Student: The target is 30S ribosomal protein S15 from the Bacillus cereus group: MGFRNRILPHHEQEANQLLHLLNYSVKKQVLSLQVKNREEYMKWLAKGIVARKQLLDLFKSKKEYDSFIKIRKDMKTNSLFKTEE

The starting binder is a nanobody, numbered sequentially along its chain: QLQLQESGPGLVKPSETLSLTCTVSGGSISNFDYYWSWIRQPPGKGLEWIGHIFAPILTKYNPSLENRVTISVDTSKNQFSLKLSSVTAADTAVYYCARRRDGDSDPLAFDYRGQGTLVTVSS

Computed backbone of the complex, before any changes:
């Protein structure tokens, strides 16, 4: 649930799919080690790294949006109470 | 029964962008065991791989086209799309969408393919 607070609402479906892919990639890495398939292991490791990066980009989008909203709110408040501040 | 169906304009003007959509039924585009590909066949020539997407995260394109190609996915509609910019007469071809298994290294290998749609680039 802390995960959802870090994602814009219209990104939730993509974020869930990236998380599922991350989990799937770890499973495939474990299976690849069990059968000693180095190529398959490296392939799924790479896919997991990309999925993680894209998920972090979605977190960054939420952070940037929240920052923008706070700045706009502060500008409005400062305009109303300019002489007090 | 997985089915793939291409849709989009059959005529595109030179220098404009060719845009096609592949609608997938009978299976999920989000299945991590598969890549979703665009292929084309110019008149009188063999098949040419355009690129693929591993939804939602990885695209790979034919190096000869990569500066003009975008492949994207809409998982809510179970669709993936091709955009090819700055088209010329050389881009006239039958365009196919296709599914390839993750373990297959041949970009033209596929287990399912659409019927194809002719796109003509002409003034």
């Amino acid at each position: 649930m802390g995960f959802r607070n870090r994602i814009l609402p219209h990104h939730e479906q993509e974020a869930n799919q990236l998380l599922h892919l991350l989990n799937y990639s770890v499973k495939k890495q474990v299976l690849s080690l069990q059968v000693k398939n180095r190529e398959e292991y490296m392939k799924w490791l790479a896919k997991g790294i990309v999925a993680r990066k894209q998920l972090l980009d979605l977190f960054k989008s939420k952070k940037e949006y929240d920052s923008f909203i706070k700045i706009r709110k502060d500008m409005k408040t400062n305009s109303l109470f300019k002489t007090e501040e | 029964q997985l089915q793939l169906q291409e849709s989009g304009p059959g005529l595109v003007k030179p220098s404009e962008t060719l845009s096609l959509t592949c609608t997938v039924s009978g299976g999920s585009i989000s299945n991590f065991d598969y890549y979703w590909s665009w292929i084309r066949q110019p008149p009188g020539k063999g098949l040419e791989w355009i690129g693929h997407i591993f939804a939602p995260i990885l695209t790979k394109y034919n190096p000869s086209l990569e500066n003009r190609v975008t492949i994207s996915v809409d998982t809510s509609k179970n669709q993936f799309s091709l955009k090819l910019s700055s088209v010329t007469a050389a881009d006239t071809a039958v365009y196919y969408c296709a599914r390839r298994r993750d373990g297959d290294s041949d970009p033209l290998a596929f287990d399912y393919r659409g019927q194809g749609t002719l796109v003509t680039v002409s003034s």

How does it sit?

Tutor: It lies against the target's helices. In CDR1, Phe32 rests on target His20, Leu21 and Tyr24. In CDR2, Phe54 and Ile57 cover a largely hydrophobic patch that includes target Leu18, Leu21 and Trp44. In CDR3, Asp102 forms salt bridges with target Lys43 and Lys47. These structures are computed rather than measured, so every binding effect is a prediction.

Student: The first trial changes binder proline 56, which touches target Leu18, to isoleucine. Does it gain or lose affinity?

Tutor: Neither; predicted affinity is about unchanged. Ile56 lies against target Gln17, which also gains a hydrogen bond from the binder's Ala55 backbone. The start remains our reference, the best design so far, on which each trial builds.

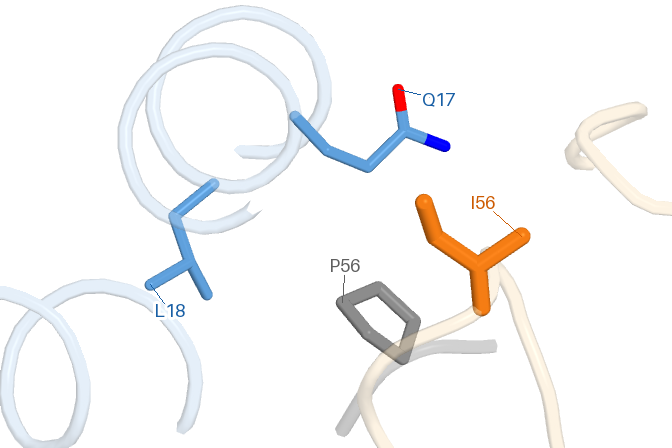
Proline 56 to isoleucine near target Gln17 and Leu18, with the old side chain gray, the new one orange and target residues blue. These views use one predicted model apiece and draw its polar contacts as dashes; the description keeps to bonds found in a majority of the models.

Student: Aspartate 33 hydrogen-bonds to target Tyr24, alanine 55 grazes Gln17, and isoleucine 57 sits in the hydrophobic patch. If they become phenylalanine, serine and histidine respectively, does binding go down?

Tutor: Yes, predicted binding drops, and no reliable pose emerges. Histidine may be too polar for that patch, but this trial cannot separate the substitutions.

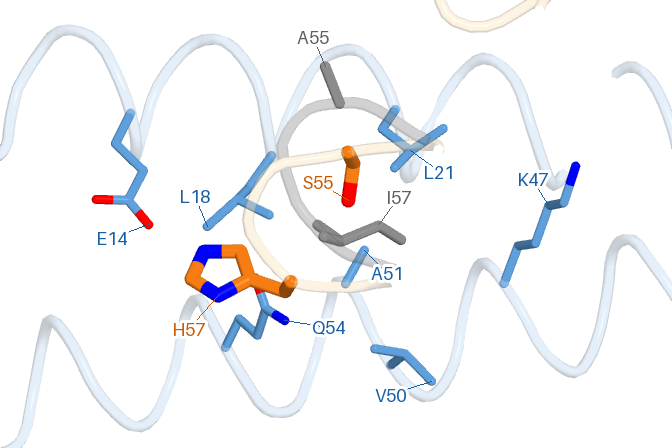
Isoleucine 57 to histidine and alanine 55 to serine, overlaid on the reference pose near target Leu18, Leu21 and Gln54.

Student: True or false: phenylalanine 32 to leucine, against target His20, Leu21 and Tyr24, weakens the binder.

Tutor: False; modelled binding barely shifts. Leucine reaches the same residues, so its hydrophobic side chain seems adequate here. The reference keeps phenylalanine.

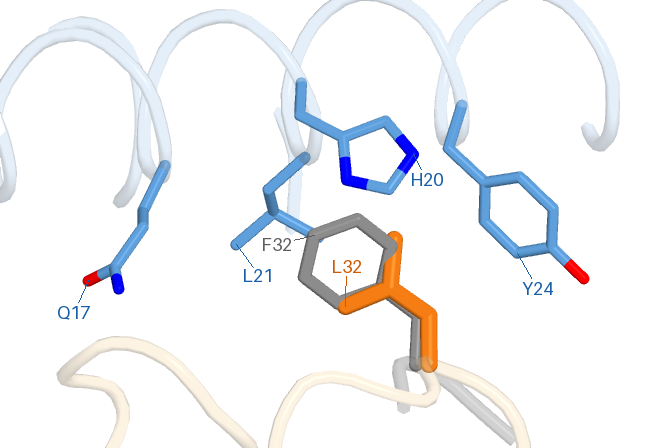
Phenylalanine 32 to leucine beside target His20, Leu21 and Tyr24.

Student: Is aspartate 33 to phenylalanine alone, at the hydrogen bond to target Tyr24, harmful or helpful?

Tutor: Harmful, the prediction suggests. The binder's placement becomes uncertain. Phenylalanine cannot make that side-chain bond, and its bulk may also be unwelcome.

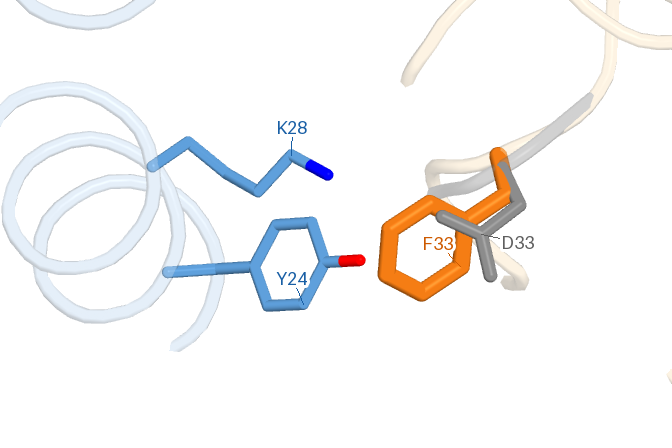
Aspartate 33 to phenylalanine, overlaid on the reference pose near target Tyr24 and Lys28.

Student: Take phenylalanine 32 to glutamine, proline 56 to asparagine and isoleucine 57 to phenylalanine, which between them cover target Leu18 and Leu21. Is affinity better than the reference's?

Tutor: No, predicted affinity is poorer, with no dependable pose. Polar groups on a greasy surface or crowding at position 57 could each contribute.

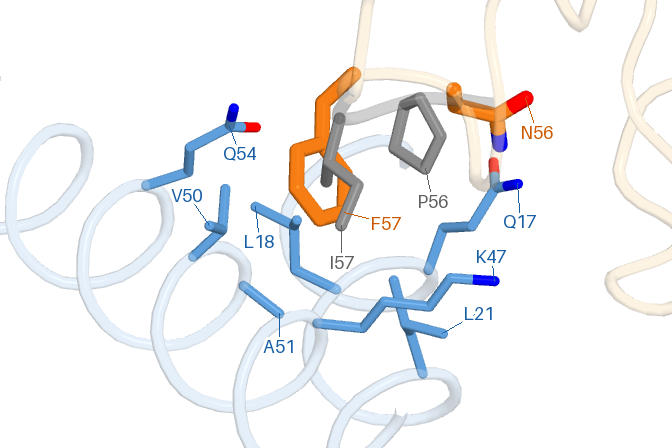
Isoleucine 57 to phenylalanine and proline 56 to asparagine, overlaid on the reference pose near target Gln17, Leu18 and Leu21.

Student: Is binding gained or reduced with phenylalanine 32 to arginine, where the ring meets target Leu21 and Tyr24?

Tutor: Reduced, in the model. The new contacts are uncertain, but a charged group probably suits this nonpolar spot poorly.

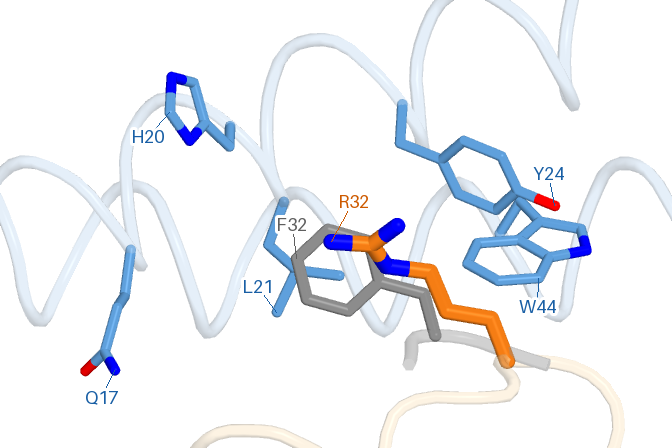
Phenylalanine 32 to arginine near target His20, Leu21, Tyr24 and Trp44.

Student: And at the same contact, does phenylalanine 32 to glutamate gain or lose affinity?

Tutor: It loses predicted affinity and has no settled pose. Since either charge does worse while leucine is tolerated, the position appears to need hydrophobic character.

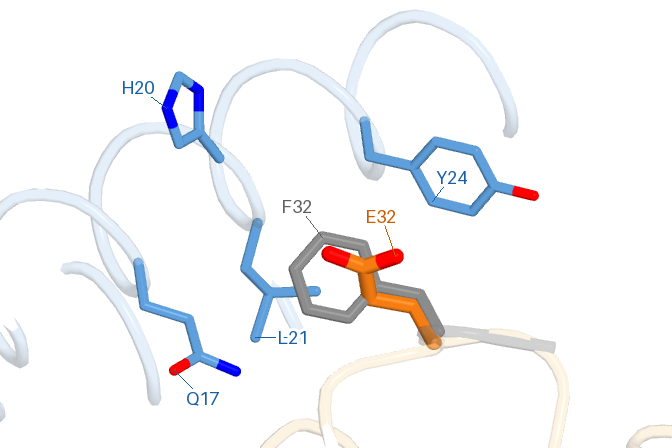
Phenylalanine 32 to glutamate, overlaid on the reference pose near target His20, Leu21 and Tyr24.

Student: Serine 30 brushes target Gln17, phenylalanine 32 meets Tyr24, and phenylalanine 54 contacts Leu21, Trp44 and Lys47. If they become glycine, leucine and aspartate respectively, does binding fall?

Tutor: Yes, it is predicted to fall, without a clear pose. Leucine was tolerated alone, so suspicion falls on replacing the Phe54 ring with a charge, or on glycine loosening the loop.

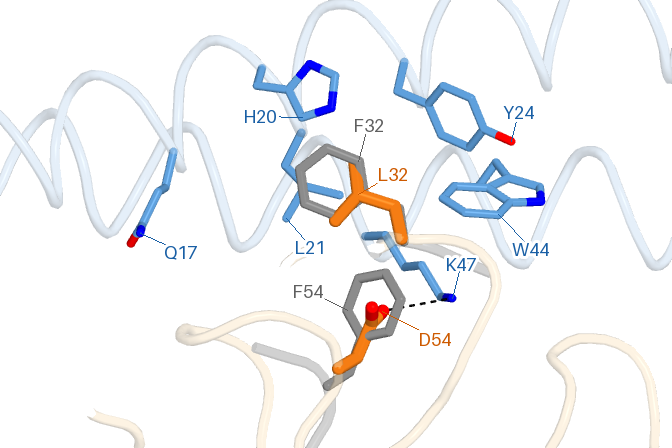
Phenylalanine 32 to leucine and phenylalanine 54 to aspartate near target Leu21, Tyr24, Trp44 and Lys47.

Student: Next come asparagine 31 to serine, proline 56 to isoleucine and isoleucine 57 to valine. The asparagine has no steady contact, and the others touch target Leu18. True or false: this weakens the binder.

Tutor: False; it is predicted to bind far more strongly and becomes the reference. Val57 contacts target Glu14, Gln17 and Leu18, leaving Leu21, Val50 and Ala51 but keeping the backbone hydrogen bond to Gln54. Ile56 rests on target Gln17, to which the binder's Ser30 and Ala55 backbones now hydrogen-bond. Ser31 makes no steady contact. Ile56 alone changed little, so the combination may let the loops settle around target Gln17.

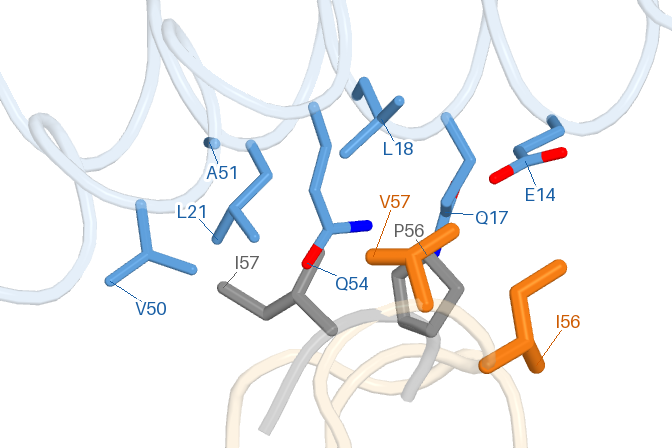
Isoleucine 57 to valine and proline 56 to isoleucine near target Glu14, Gln17, Leu18 and Gln54.

Student: Phenylalanine 32 now touches target Gln17, His20, Leu21 and Tyr24. Is changing it to isoleucine harmful or helpful?

Tutor: Very harmful, by prediction. Ile32 retains only target Tyr24. Hydrophobicity seems insufficient, as a side chain branching close to the backbone may lack the reach.

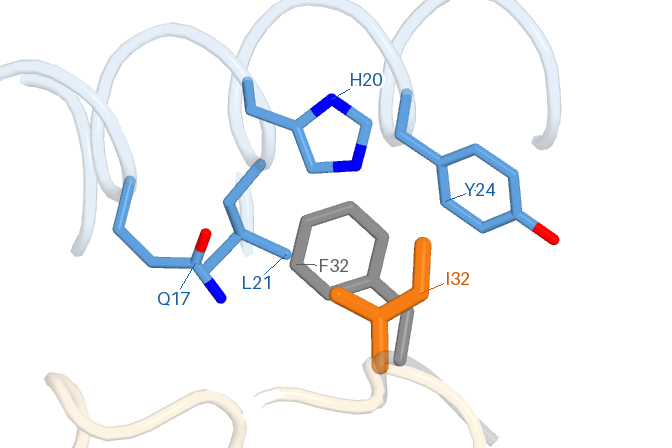
Phenylalanine 32 to isoleucine beside target Gln17, His20, Leu21 and Tyr24.

Student: Serine 30 bonds to target Gln17 through its backbone. Does serine 30 to lysine give better affinity than the reference?

Tutor: Yes, better predicted affinity, and it is carried forward. The backbone bond persists, and Lys30 also lies against target Gln17, so its longer chain may add useful packing.

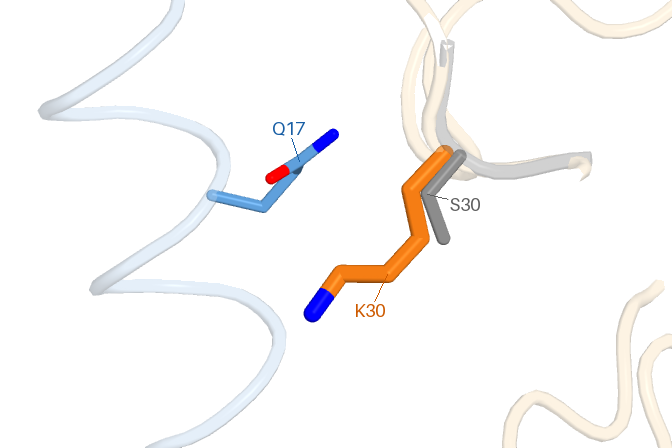
Serine 30 to lysine beside target Gln17.

Student: Valine 57 touches target Gln17 and Leu18 and bonds to Gln54. Is binding gained or reduced with valine 57 to alanine?

Tutor: Greatly reduced, in the model. Ala57 keeps only target Leu18 and loses the backbone bond. A methyl group is probably too small to seat the loop.

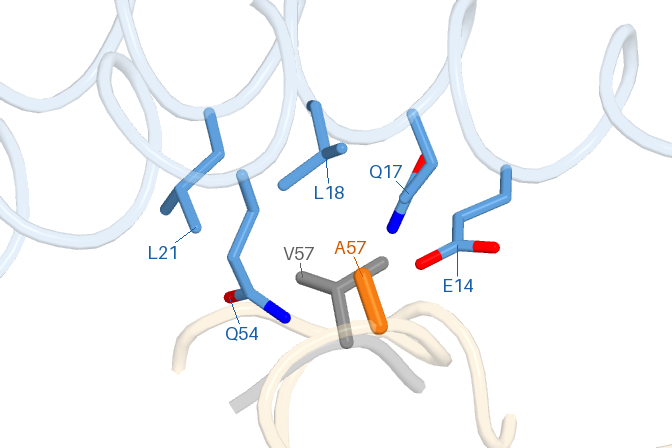
Valine 57 to alanine near target Gln17, Leu18 and Gln54.

Student: Tell me whether phenylalanine 32 to tryptophan, on the target surface from Gln17 to Tyr24, gains or loses affinity.

Tutor: It loses a great deal of predicted affinity. Trp32 keeps target His20, Leu21 and Tyr24 but not Gln17. Despite some new packing elsewhere, binder Lys30 and Thr75 lose their hydrogen bonds to target Gln17 and Gln13. The larger ring may shift the whole binder.

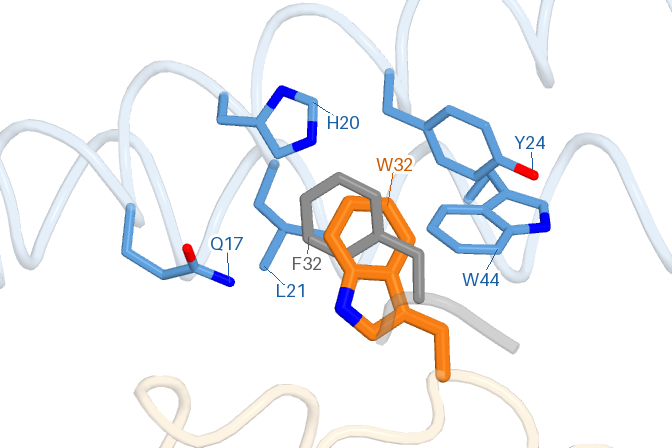
Phenylalanine 32 to tryptophan near target Gln17, His20, Leu21 and Tyr24.

Student: If I introduce phenylalanine 32 to serine and phenylalanine 54 to threonine, both on target Leu21, plus valine 57 to tryptophan, on target Leu18, does binding go down?

Tutor: Yes, computed binding drops sharply, and no trustworthy pose remains. Losing the phenyl rings and adding bulk at position 57 are both plausible causes.

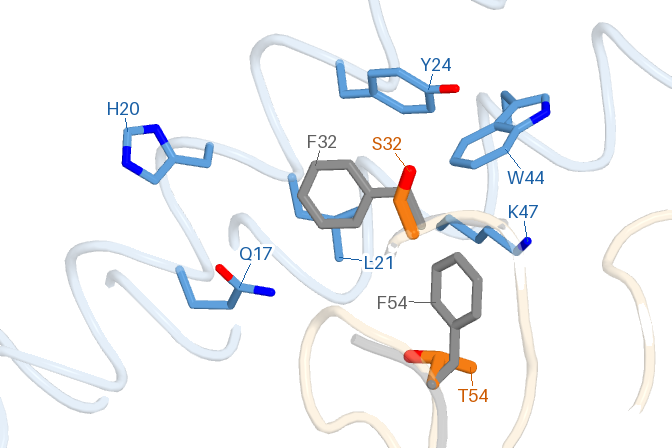
Phenylalanine 32 to serine and phenylalanine 54 to threonine, overlaid on the reference pose near target Leu21, Tyr24 and Trp44.

Student: Leucine 58 contacts target Leu21, Lys47 and Val50. True or false: leucine 58 to isoleucine weakens binding.

Tutor: False; predicted binding hardly moves. Ile58 loses target Lys47 but keeps Leu21 and Val50, perhaps the contacts that matter more. The reference retains leucine.

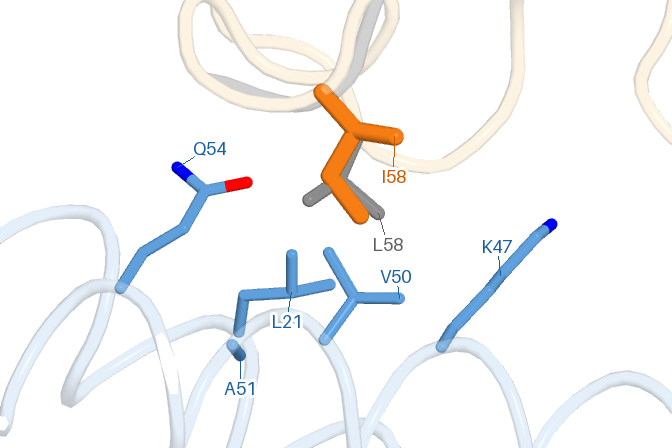
Leucine 58 to isoleucine near target Leu21, Lys47 and Val50.

Student: Is returning isoleucine 56, which rests on target Gln17, to proline harmful or helpful?

Tutor: Very harmful, according to the prediction. Proline only grazes target Gln17, and binder Ala55 and Asp102 lose backbone hydrogen bonds to target Gln17 and Lys43. Ile56, neutral in the starting design, therefore matters here, possibly because rigid proline hinders the loop's new fit.

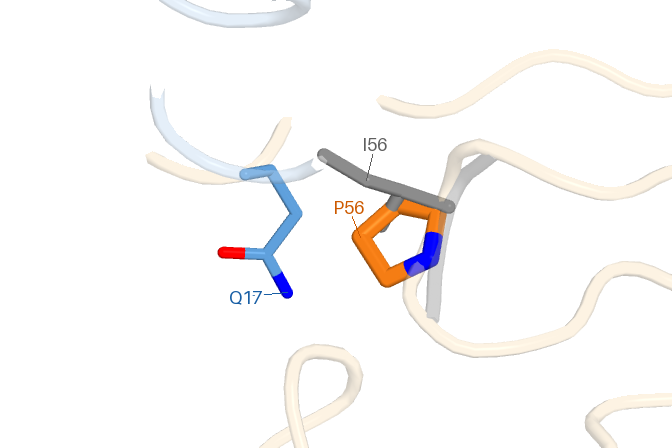
Isoleucine 56 to proline beside target Gln17.

Student: Isoleucine 29 has no lasting target contact. Does isoleucine 29 to leucine improve on the reference's affinity?

Tutor: Yes, predicted affinity improves, making this the reference. Leu29 has no lasting contact either, though binder Tyr35 gains packing against target Lys47. The contacts offer no direct explanation; a subtle reshaping of CDR1 is possible.

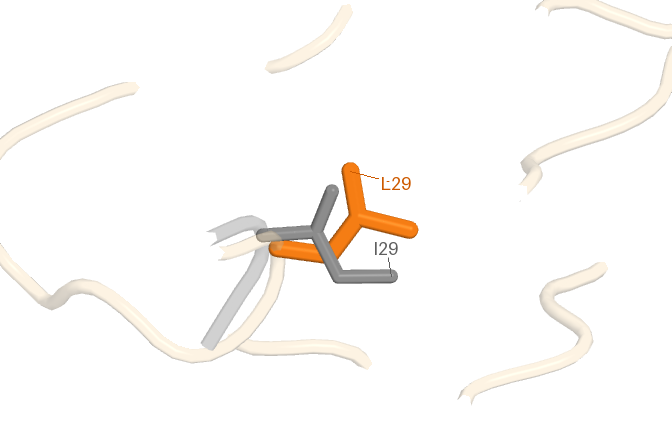
Isoleucine 29 to leucine, with no target residue close enough to draw.

Student: Tyrosine 35 and phenylalanine 54 both contact target Lys47, and alanine 55 bonds to target Gln17. Is binding gained or reduced with both aromatics changed to tryptophan and the alanine to leucine?

Tutor: Much reduced, by prediction, with no convincing pose. Every substitution adds bulk, so crowding is plausible, though none can be singled out.

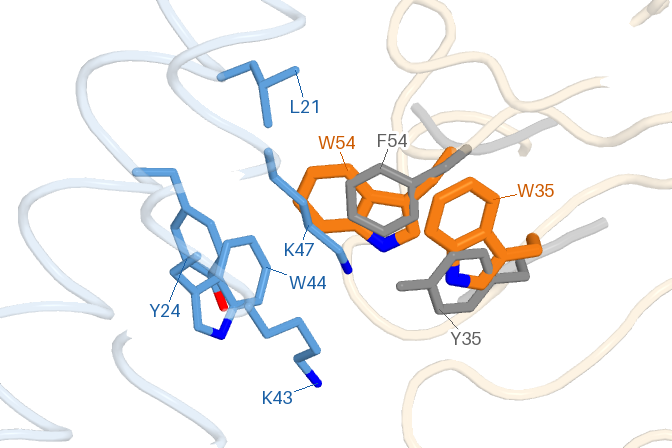
Phenylalanine 54 to tryptophan and tyrosine 35 to tryptophan near target Leu21, Trp44 and Lys47.

Student: Does alanine 55 to tyrosine, at that backbone bond to target Gln17, gain or lose affinity?

Tutor: It loses heavily in predicted affinity. Tyr55 hydrogen-bonds to target Gln17 and reaches His20 and Leu21, but binder Lys30 loses its hold on target Gln17, and Thr75 its bond to Gln13. The added ring seems to displace more useful contacts than it makes.

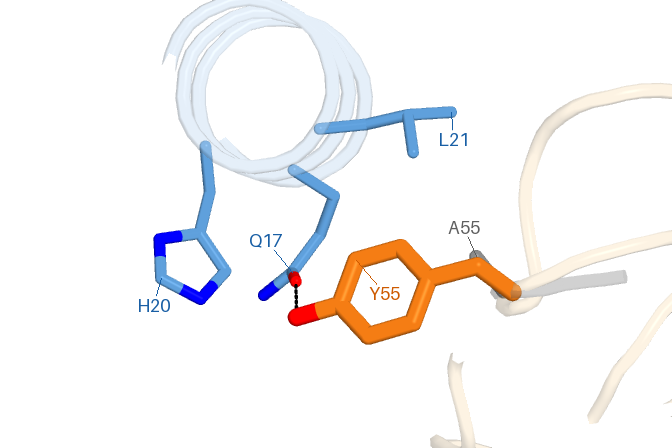
Alanine 55 to tyrosine near target Gln17, His20 and Leu21.

Student: Which design is best overall?

Tutor: The one carrying Leu29, Lys30, Ser31, Ile56 and Val57. It is predicted to bind far better than the start, with moderate confidence in its interface: QLQLQESGPGLVKPSETLSLTCTVSGGSLKSFDYYWSWIRQPPGKGLEWIGHIFAIVLTKYNPSLENRVTISVDTSKNQFSLKLSSVTAADTAVYYCARRRDGDSDPLAFDYRGQGTLVTVSS

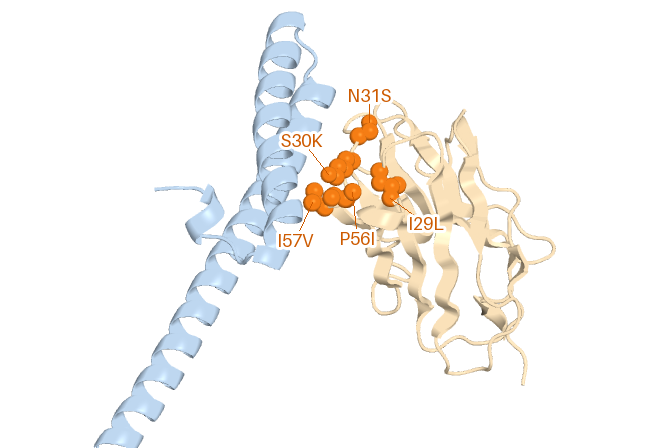
The final complex, with the target pale blue, the binder pale orange and side chains that differ from the start as orange spheres.

Student: What does this target want from a binder?

Tutor: The predictions favor loops that enclose target Gln17, with backbone hydrogen bonds from binder Lys30 and Ala55 and packing from Ile56 and Val57. Leucine is preferred at binder position 29, apparently through an indirect effect.

Around target Leu21, they favor well-sized hydrophobic side chains: Phe32, Phe54, and leucine or isoleucine at 58. Leucine also serves at 32, at least in the starting design. Binder Tyr35 and Asp102 engage target Lys47, and Thr75 meets target Gln13, though none of these is tested alone.

They disfavor charge, isoleucine or tryptophan at binder position 32, phenylalanine at 33, tyrosine at 55, alanine at 57, and proline at 56 once the loops surround target Gln17. Fit appears to count for more than added bulk.